# Heavy and light chain edits against an ArsR-type helix-turn-helix domain

The residue that stands out at this site is a proline, an unusual thing to find in a helix. Just before it come an alanine and a leucine, and one turn later a phenylalanine, so this stretch of the surface is largely greasy. Charged residues lie around it. The target is a bacterial HTH arsR-type domain-containing protein, from a family best known for DNA-binding repressors, many of which sense metals. The binder is an antibody Fv, and each chain is numbered sequentially as shown.

Target: MDSSHAVRALSALSQETRLAVFRLLVRAGSEGLAAGRIAEALGVALPTLSFHLKELAQAGLVTSRAQSRFVIYTADYDQMSALLGFLTENCCRGIAAADPATDACCEPVGACEGTPS

Starting design, heavy and light chains: VH: DVQLQESGPSLVKPSQTLSLTCSVTGDSIADDYWSWIRKFPGNRLEYMGFVTFSGKTNYNPSLKSRISITRDTSKNQYYLDLNSVTTEDTATYYCANQDLDYWGQGTLVTVSA VL: DIVLTQSPATLSVTPGNSVSLSCRASQSVEKFLHWYQQKSHESPRLLIKYANELESGIPSRFSGSGSGTDFTLSINSVETEDFGMYFCQQVYELPLTFGGGTKLEIK

Modelled complex:
């Protein structure tokens, strides 16, 4: 994931409703949820929710599939993992400890554990 | 090919309960939100409320003590009950889906002694 | 509740002329405003979503503009089939509310 892609994803998440939707879909897992179920769970007017789902999909954070006459939304776990990886890569806990001649982190840090697989 | 049709009495006496049925064909009501809207004689529209996937409801606060929306998924129908009606409840009543792109034809209900 | 005020209440126009219909919200609804047309003895028909998105199958002479509190529906070169009632609706927060309507009639 490059910097411009990460900025688009973060921008899409920087809204209360879109953040709540994304977190709900992460919990729903690979089965996903139809827009109506998401709206019910969050207490959001359905047309407003549909707009926000489009914004999240355009940012690559959710995907959709047709299932009969429903559109089912799921969180894109690979994209979320890529975003978290981008934000935490080169976790040195201090730039001054890094050798200016290299881009490597100074040392492995336990707080940076949890690398996505 | 989703079709909605309202049915029920066209005349109701004051203080009684107005009860309407919306019959849905071409779609399962278990899988959508279903709404009631009414249009008064002066062309004013009022969104009355809806019932969700799980049977939860959301009602316009102006009606909350008088309105009930229920459903029967085995009959593919949902219902409006409006209690303690007055002549001011005379209107054309519509059922509609969550996106308001499928509407019934509407049924005129007159509240009169 | 968010109140939507439509003006004018009635608008008389000769076919071929262009018109604009106004909808004003009592508080910001951002872009979450829809427009409907209702002809005599018909159910309402969705024209415009989210202030300016034309619904599929609606003629391109219809357009919408605005955001926040002030919204406009424009009809370029009105046709005889366009006469009827026009309603705005906010979908920003529950309960959903409609404007009082504008009647478009032949002059």
């Amino acid at each position: 994931m490059d910097s411009s892609h990460a900025v688009r994803a973060l921008s899409a998440l920087s809204q209360e409703t879109r953040l709540a939707v994304f977190r709900l879909l992460v919990r729903a897992g690979s089965e996903g949820l139809a827009a109506g179920r998401i709206a019910e769970a969050l207490g959001v007017a359905l047309p407003t929710l549909s707009f926000h789902l489009k914004e999240l999909a355009q940012a690559g954070l959710v995907t959709s599939r047709a299932q009969s006459r429903f559109v089912i939304y799921t969180a894109d776990y690979d994209q979320m993992s890529a975003l978290l990886g981008f934000l935490t890569e080169n976790c040195c806990r201090g730039i001054a400890a890094a050798d200016p001649a290299t881009d490597a982190c100074c040392e492995p840090v336990g707080a940076c554990e949890g690398t996505p697989s | 090919d989703v079709q909605l049709q309202e049915s029920g009495p066209s005349l109701v006496k004051p203080s009684q309960t107005l009860s309407l049925t919306c019959s849905v064909t071409g779609d399962s009501i278990a899988d959508d939100y279903w709404s009631w809207i009414r249009k008064f004689p002066g062309n004013r529209l009022e969104y009355m409320g809806f019932v969700t996937f799980s049977g939860k409801t959301n009602y316009n606060p102006s009606l909350k003590s008088r309105i009930s929306i229920t459903r029967d998924t085995s009959k593919n129908q949902y219902y409006l009950d409006l209690n303690s009606v007055t002549t001011e409840d005379t209107a054309t009543y519509y059922c509609a889906n969550q996106d308001l792109d499928y509407w019934g034809q509407g049924t005129l209900v007159t509240v009169s002694a | 509740d968010i109140v939507l005020t439509q003006s004018p209440a009635t608008l008389s126009v000769t076919p071929g002329n262009s018109v604009s219909l106004s909808c004003r919200a009592s508080q910001s609804v951002e872009k979450f405003l829809h427009w409907y047309q209702q002809k005599s003895h018909e159910s309402p028909r969705l024209l415009i979503k989210y202030a300016n998105e034309l619904e599929s199958g609606i003629p391109s002479r219809f357009s919408g503009s605005g955001s926040g509190t002030d919204f406009t529906l424009s009809i370029n070169s009105v046709e005889t089939e366009d006469f009827g009632m026009y309603f705005c609706q906010q979908v920003y927060e529950l309960p959903l509310t409609f404007g009082g309507g504008t009647k478009l009639e032949i002059k």

The proline is P47, preceded by A45 and L46 and followed by F51. In the starting model, light Y50 packed on P47 and F51 and hydrogen-bonded to the backbone of P47, while light V91 packed on P47 and used its own backbone to bond T48. Heavy Q98 lay on L46. On the polar side, heavy Y33, T52 and S54 engaged target G36 and E40, heavy D27 paired with target R69, and light E53 paired with target K54.

All of the structures and binding outcomes here were calculated; none was measured, and whether any of these designs really binds is unknown. Each mutant was compared with the incumbent, the best design at that point.

1. Heavy Y33F, light V91A and light L96F were evaluated together for their effect on binding to the target, and the predicted call was strongly unfavorable. In the incumbent, Y33 bonded to the backbone of G36 and E40, V91 held P47 and T48, and L96 only grazed A45. The mutant gave no dependable pose, so its new contacts could not be read. Y33F does remove a hydroxyl from a residue that was hydrogen bonding, but with three edits at once the loss could not be assigned. The incumbent stayed as it was.

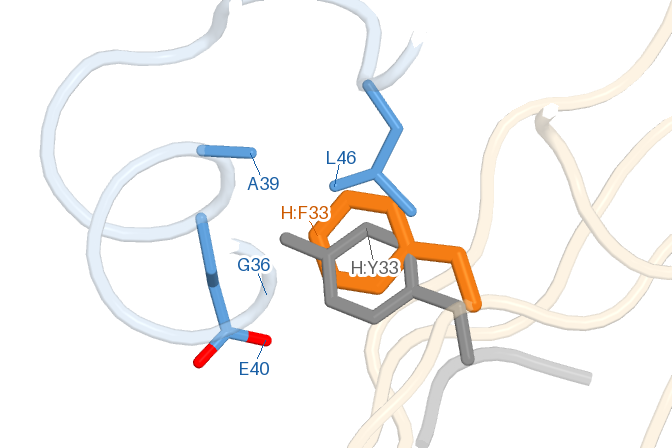
Close-up of heavy Y33F, with the old side chain in gray, the new one in orange, and target residues G36, A39, E40 and L46 in blue. Throughout, dashed lines are the polar contacts of just the one model drawn; some don't hold up in repeat predictions, and the text doesn't count them.

2. The complex bearing heavy F53Q was predicted to be no different from the incumbent. F53 had packed on target G36 and R37. Q53 still packed on G36 and added hydrogen bonds to the backbone of G36 and R37. The new polar contacts probably made up for the lost aromatic surface. The edit was not carried forward.

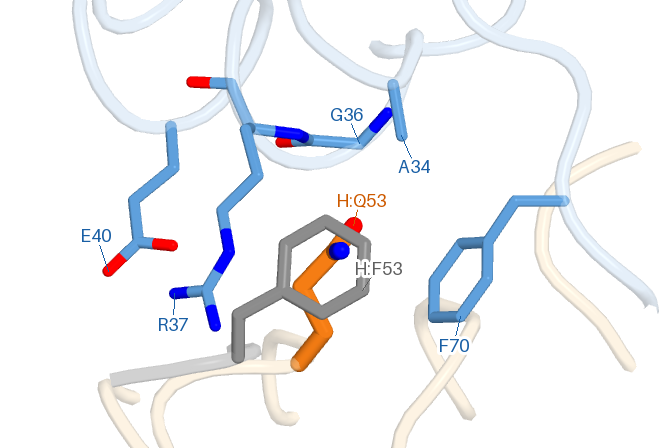
Close-up of heavy F53Q with target residues A34, G36, R37, E40 and F70.

3. With light L96I, target engagement was predicted to improve on the incumbent. L96 had made only marginal contact with A45, whereas I96 packed against it. Heavy T52 lost its packing on E40 in the same model. The two side chains are alike in size and greasiness, so the closer fit to A45 is only a tentative explanation. L96I joined the incumbent.

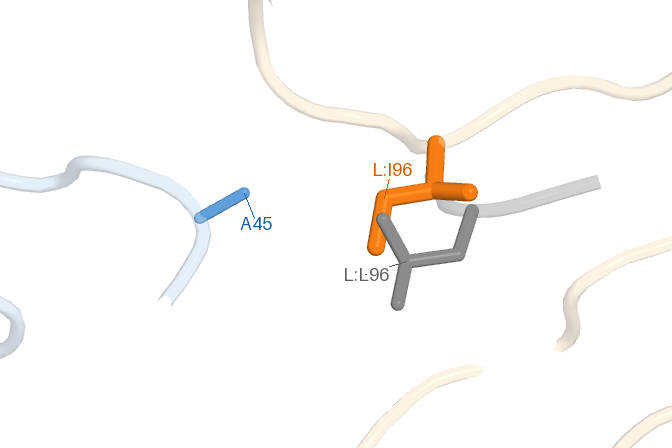
Close-up of light L96I with target residue A45.

4. Light V91A, now on its own, was a large predicted loss for binding. V91 had packed on P47 and bonded T48 through its backbone. The mutant's pose was too uncertain to show what replaced those contacts. Alanine offers less greasy surface to a proline, which may have contributed. This edit alone was therefore enough to spoil the prediction in this setting, although Y33F and L96F from mutant 1 remained untested separately. Light V91 was kept.

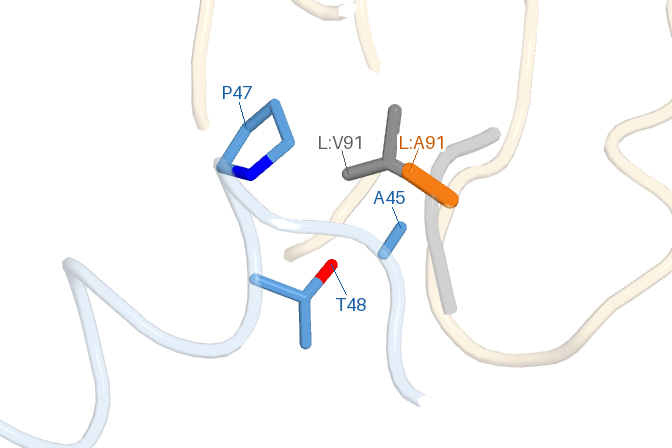
Close-up of light V91A with target residues A45, P47 and T48.

5. Heavy D99Y was evaluated for its effect on binding to the target, and the predicted call was favorable. D99 had no steady contact with the target. Y99 packed on L46 and P47 and hydrogen-bonded to S50. Nearby, heavy Y33 gained packing on A39, T52 on E40, and Q98 on A45. A large aromatic side chain with a hydroxyl likely suits this mixed patch better than a small charged one. D99Y was carried forward with L96I.

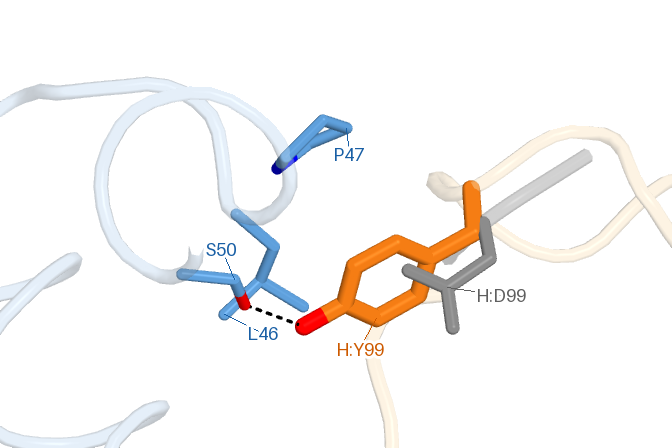
Close-up of heavy D99Y with target residues L46, P47 and S50.

6. The complex bearing heavy Q98N was predicted to be far looser than the incumbent. Q98 had packed on A45, L46 and P47 and bonded to the backbone of L46. N98 kept only the packing on L46, and heavy Y33 lost its contact with A39. Asparagine has the same amide on a shorter side chain, so reduced reach is a plausible cause. Q98 stayed.

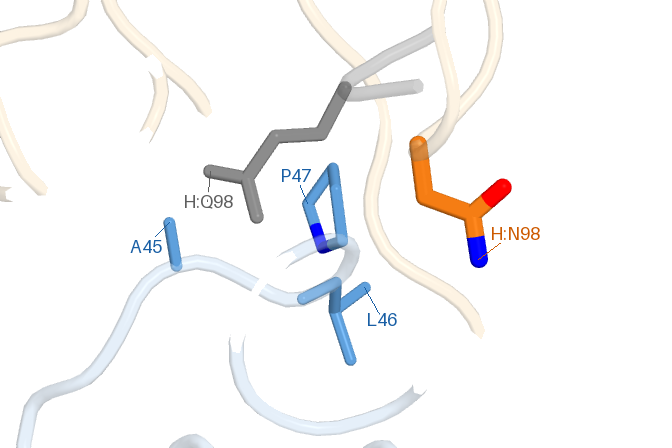
Close-up of heavy Q98N with target residues A45, L46 and P47.

7. With heavy F53Q and light V91A together, target engagement was predicted to be better than the incumbent's. F53 had packed on G36 and R37; Q53 instead bonded to the backbone of G36. At light 91 the backbone bond to T48 survived the edit. The V91 packing on P47 seen in the starting model was already absent from this incumbent, so alanine may have had less to lose here. The contacts do not show which edit mattered, or whether they depended on each other. Both were carried forward.

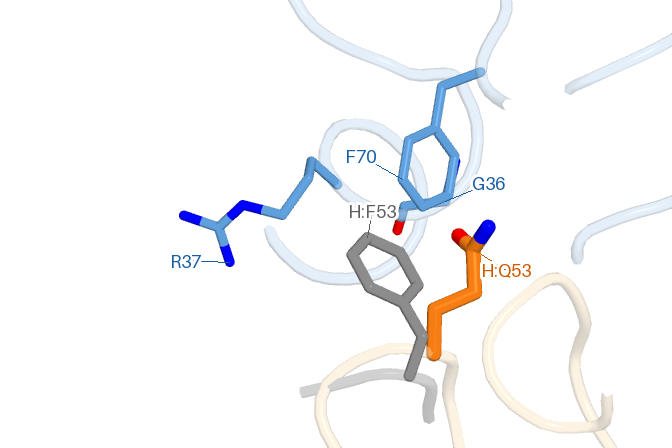
Close-up of heavy F53Q with target residues G36, R37 and F70.

8. Light I96F was a predicted loss for binding. I96 was by now only grazing A45, and F96 packed on both A45 and P47. Heavy Q53 also gained packing on G36, and heavy Q98 on L46. Against that, light E30 lost a hydrogen bond to target Q15. The contact list looks richer overall, so it does not account for the result. I96 was retained.

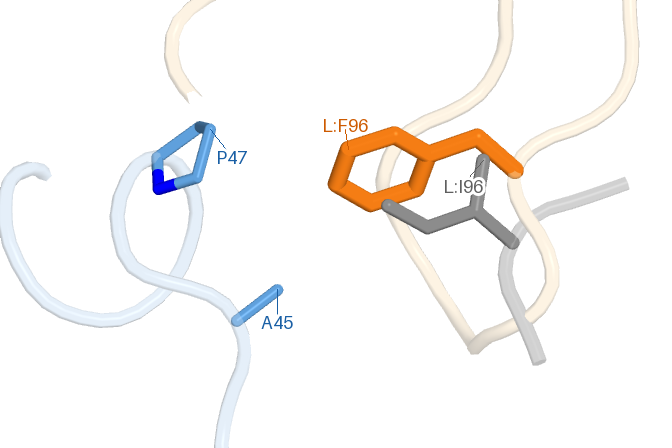
Close-up of light I96F with target residues A45 and P47.

9. Heavy D31Q, heavy Y99L and light I96M were evaluated together, and the predicted call was strongly unfavorable. D31 had packed on R69 and formed a salt bridge with it; Q31 packed on R69 and F70 without the charge pairing, which heavy D27 took up. L99 still covered L46 and P47 but lost both the packing and the hydrogen bond to S50. M96 packed on A45. Leucine has no hydroxyl to replace tyrosine's, one possible contributor among three edits that cannot be separated. None was kept.

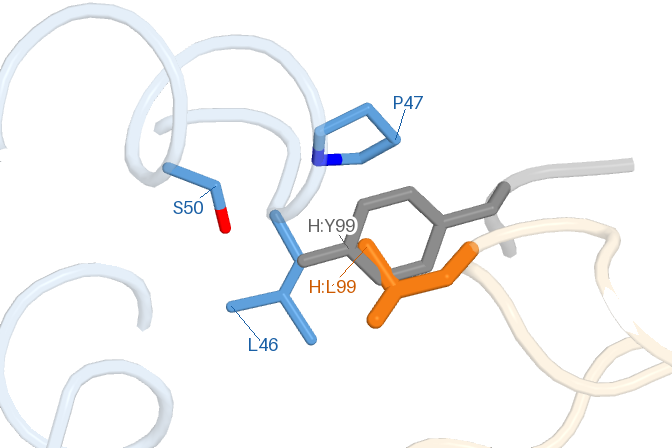
Close-up of heavy Y99L with target residues L46, P47 and S50.

10. The complex bearing heavy Q98Y, light F32Y and light Y92L was predicted to be far looser than the incumbent. Q98 had packed on A45 and P47 and bonded to the backbone of L46, F32 had packed on T48, F51 and H52, and Y92 had only brushed T48. No trustworthy pose emerged for the mutant, so neither the fate of those contacts nor the edit responsible could be determined. All three original residues remained.

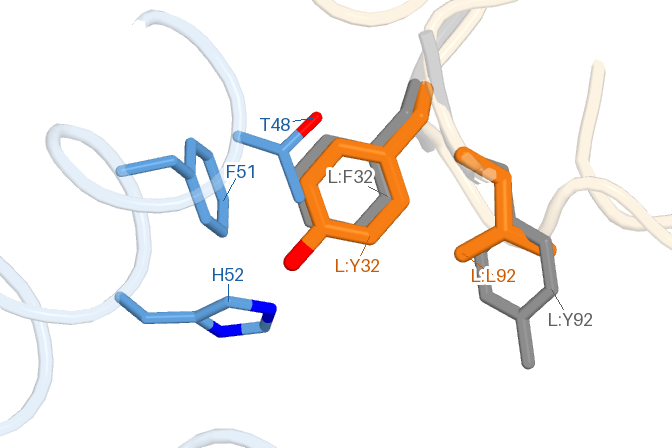
Light F32Y and light Y92L laid onto the earlier design's pose, with target residues T48, F51 and H52.

11. With heavy Q98N, tried again now that Q53 and A91 were in place, target engagement was predicted to be greatly reduced relative to the incumbent. Q98 had been packing on A45 and P47 and bonding to the backbone of L46. This time the model of N98 was not reliable enough to read. The shorter side chain may again have been at a disadvantage, but the contacts cannot confirm it. Q98 stayed.

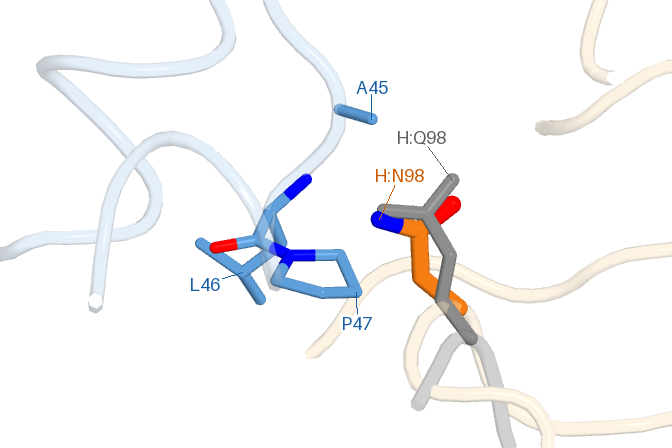
Close-up of heavy Q98N with target residues A45, L46 and P47.

12. Heavy Y33Q was a predicted loss for binding. Y33 had bonded to the backbone of G36 and E40 and packed on G36, A39 and L46. Q33 kept the bond to G36 and the packing on L46, but lost the rest. Heavy Q98 also gave up its bond to L46 and its packing on P47, while gaining packing on L46; heavy D27 gained a salt bridge with R69. Glutamine is polar but lacks an aromatic ring, which probably explains part of the loss. Y33 was retained.

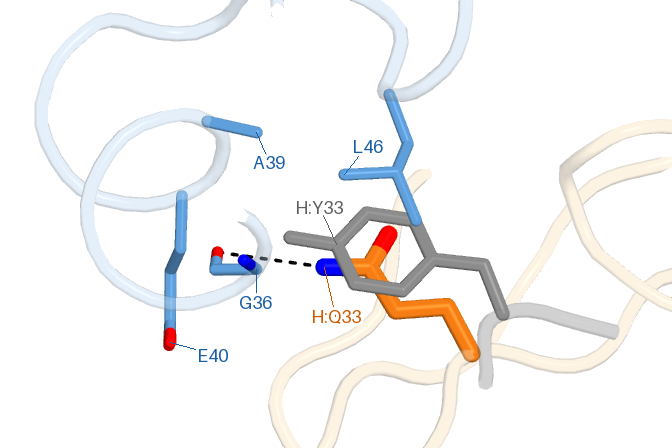
Close-up of heavy Y33Q with target residues G36, A39, E40 and L46.

13. Heavy Q53F and light I96F were evaluated together, and the predicted call was unfavorable. Q53 had bonded to the backbone of G36; F53 packed on G36, R37 and F70 instead. F96 packed on A45 and P47, where I96 had barely met A45, and light E30 again lost its bond to Q15. More packing did not bring a better prediction, and the contacts do not say why. The incumbent kept Q53 and I96.

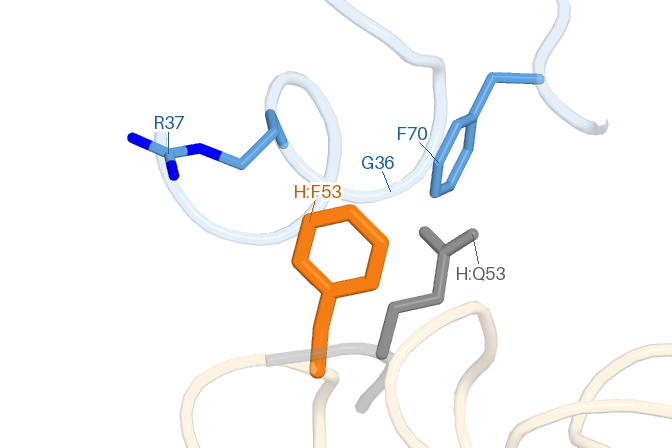
Close-up of heavy Q53F with target residues G36, R37 and F70.

14. The complex bearing heavy Q98N, light F32L and light I96F was predicted to be tighter than the incumbent. N98 kept the bond to the backbone of L46 and packed on L46, giving up A45 and P47. F96 packed on those two residues, perhaps compensating for the shorter N98. L32 kept F51 but lost T48 and H52. Light E30 exchanged its bond to Q15 for a salt bridge with R18, heavy F50 gained packing on A45, and Q53 gained packing on G36. Heavy Y99 lost its packing on S50. The gain belongs to the combination, and all three edits were carried forward.

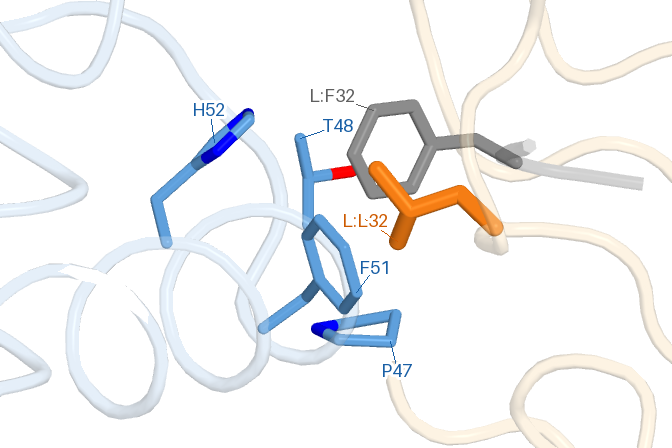
Close-up of light F32L with target residues P47, T48, F51 and H52.

15. With heavy S54V, target engagement was predicted to be comparable to the incumbent's. S54 had bonded to E40 through both its side chain and its backbone; V54 only packed on E40. Heavy T52 lost its hydrogen bond to E40 and Q53 its packing on G36, but heavy K56 formed a salt bridge with E40. That new charge pair may have offset the lost polar contacts. S54 was kept.

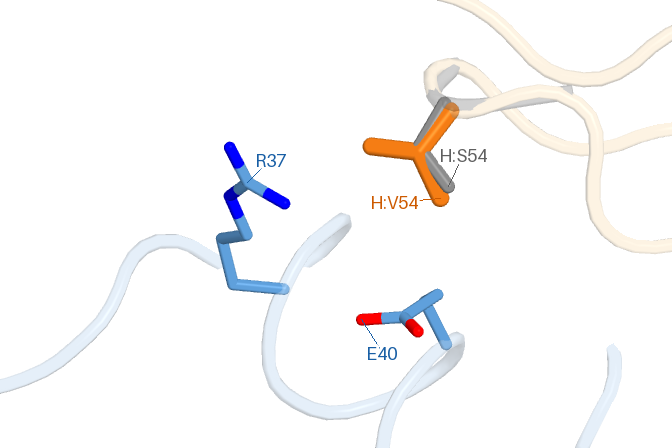
Close-up of heavy S54V with target residues R37 and E40.

16. Heavy T52K, heavy S54H and light L32S together were a large predicted loss for binding. T52 and S54 had both hydrogen-bonded to E40, and L32 had packed on F51. The mutant's pose could not be trusted, so the new contacts are unknown. Serine is smaller and more polar than leucine, a likely poorer match for F51, but the three effects cannot be separated. The incumbent was unchanged.

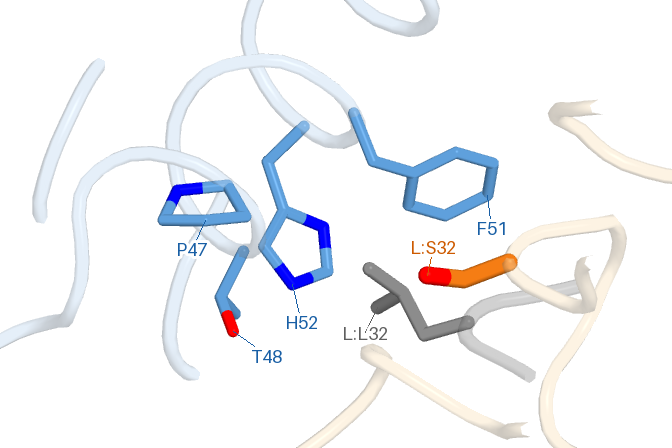
Close-up of light L32S with target residues P47, T48, F51 and H52.

17. Heavy D31V was evaluated for its effect on binding to the target, and the predicted call was neutral. D31 had packed on F70, while V31 only skimmed R69. Heavy K56 lost its packing on E40. D31 was not in a salt bridge in this incumbent, so removing its charge may have cost little. D31 stayed.

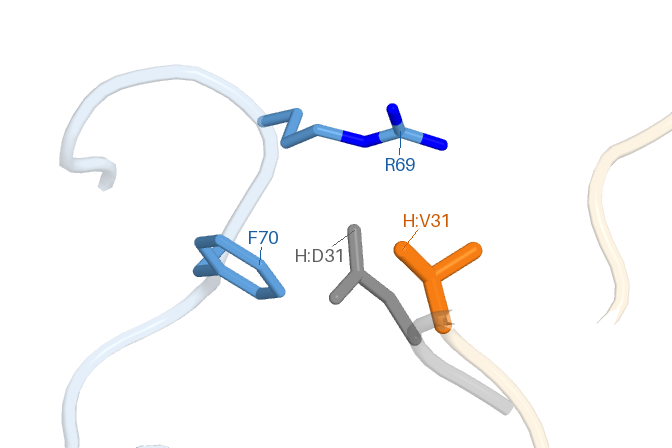
Close-up of heavy D31V with target residues R69 and F70.

The best design overall was therefore the incumbent from mutant 14, predicted to bind far better than the starting design. It carries heavy F53Q, Q98N and D99Y, and light F32L, V91A and L96F.

Final design, heavy and light chains: VH: DVQLQESGPSLVKPSQTLSLTCSVTGDSIADDYWSWIRKFPGNRLEYMGFVTQSGKTNYNPSLKSRISITRDTSKNQYYLDLNSVTTEDTATYYCANNYLDYWGQGTLVTVSA VL: DIVLTQSPATLSVTPGNSVSLSCRASQSVEKLLHWYQQKSHESPRLLIKYANELESGIPSRFSGSGSGTDFTLSINSVETEDFGMYFCQQAYELPFTFGGGTKLEIK

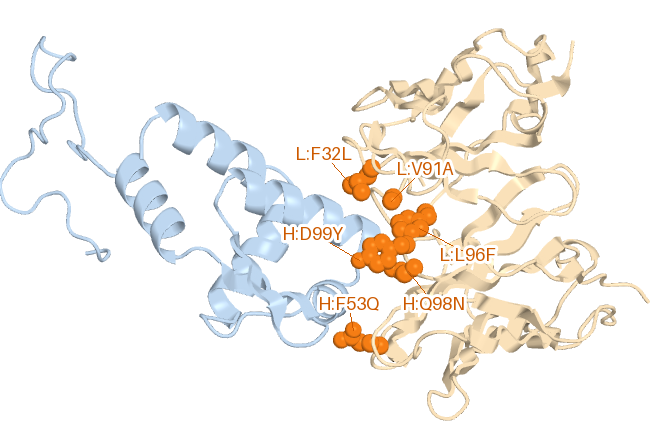
The whole final complex, with the target in pale blue, the binder in pale orange, and the side chains that differ from the start as orange spheres.

What the predictions favor is a binder that covers the greasy stretch from A45 to F51 while satisfying the polar groups beside it. Heavy 99 gives the clearest lesson: tyrosine, covering L46 and P47 and reaching S50, was favored over aspartate, and leucine fared badly in company with other edits. Heavy 33 favors tyrosine, which combines an aromatic surface with hydrogen bonding to G36 and E40; glutamine alone was worse.

Heavy 98 and light 96 are best considered together. Asparagine at 98 was predicted to be harmful twice on its own, and phenylalanine at 96 harmful on its own once, yet both sat in the winning combination with light F32L. The predictions therefore favor testing these positions jointly. Light 91 also depended on its surroundings: alanine was badly tolerated alone but accepted alongside heavy F53Q, with its backbone bond to T48 intact. At light 32, leucine against F51 is part of the best design, though its separate contribution is unknown.

Around E40, small hydrogen-bonding residues at heavy 52 and 54 serve well, but valine at 54 was neutral, so that serine is not essential. Heavy 53 accepts either glutamine or phenylalanine, and heavy 31 tolerates losing its charge. Acidic residues suit the target's basic ones: heavy D27 faces R69, light E30 faces R18, and light E53 faces K54, though none of these three was edited. The main thing to avoid is counting contacts as proof of improvement, since added packing at light 96 sometimes accompanied a worse prediction.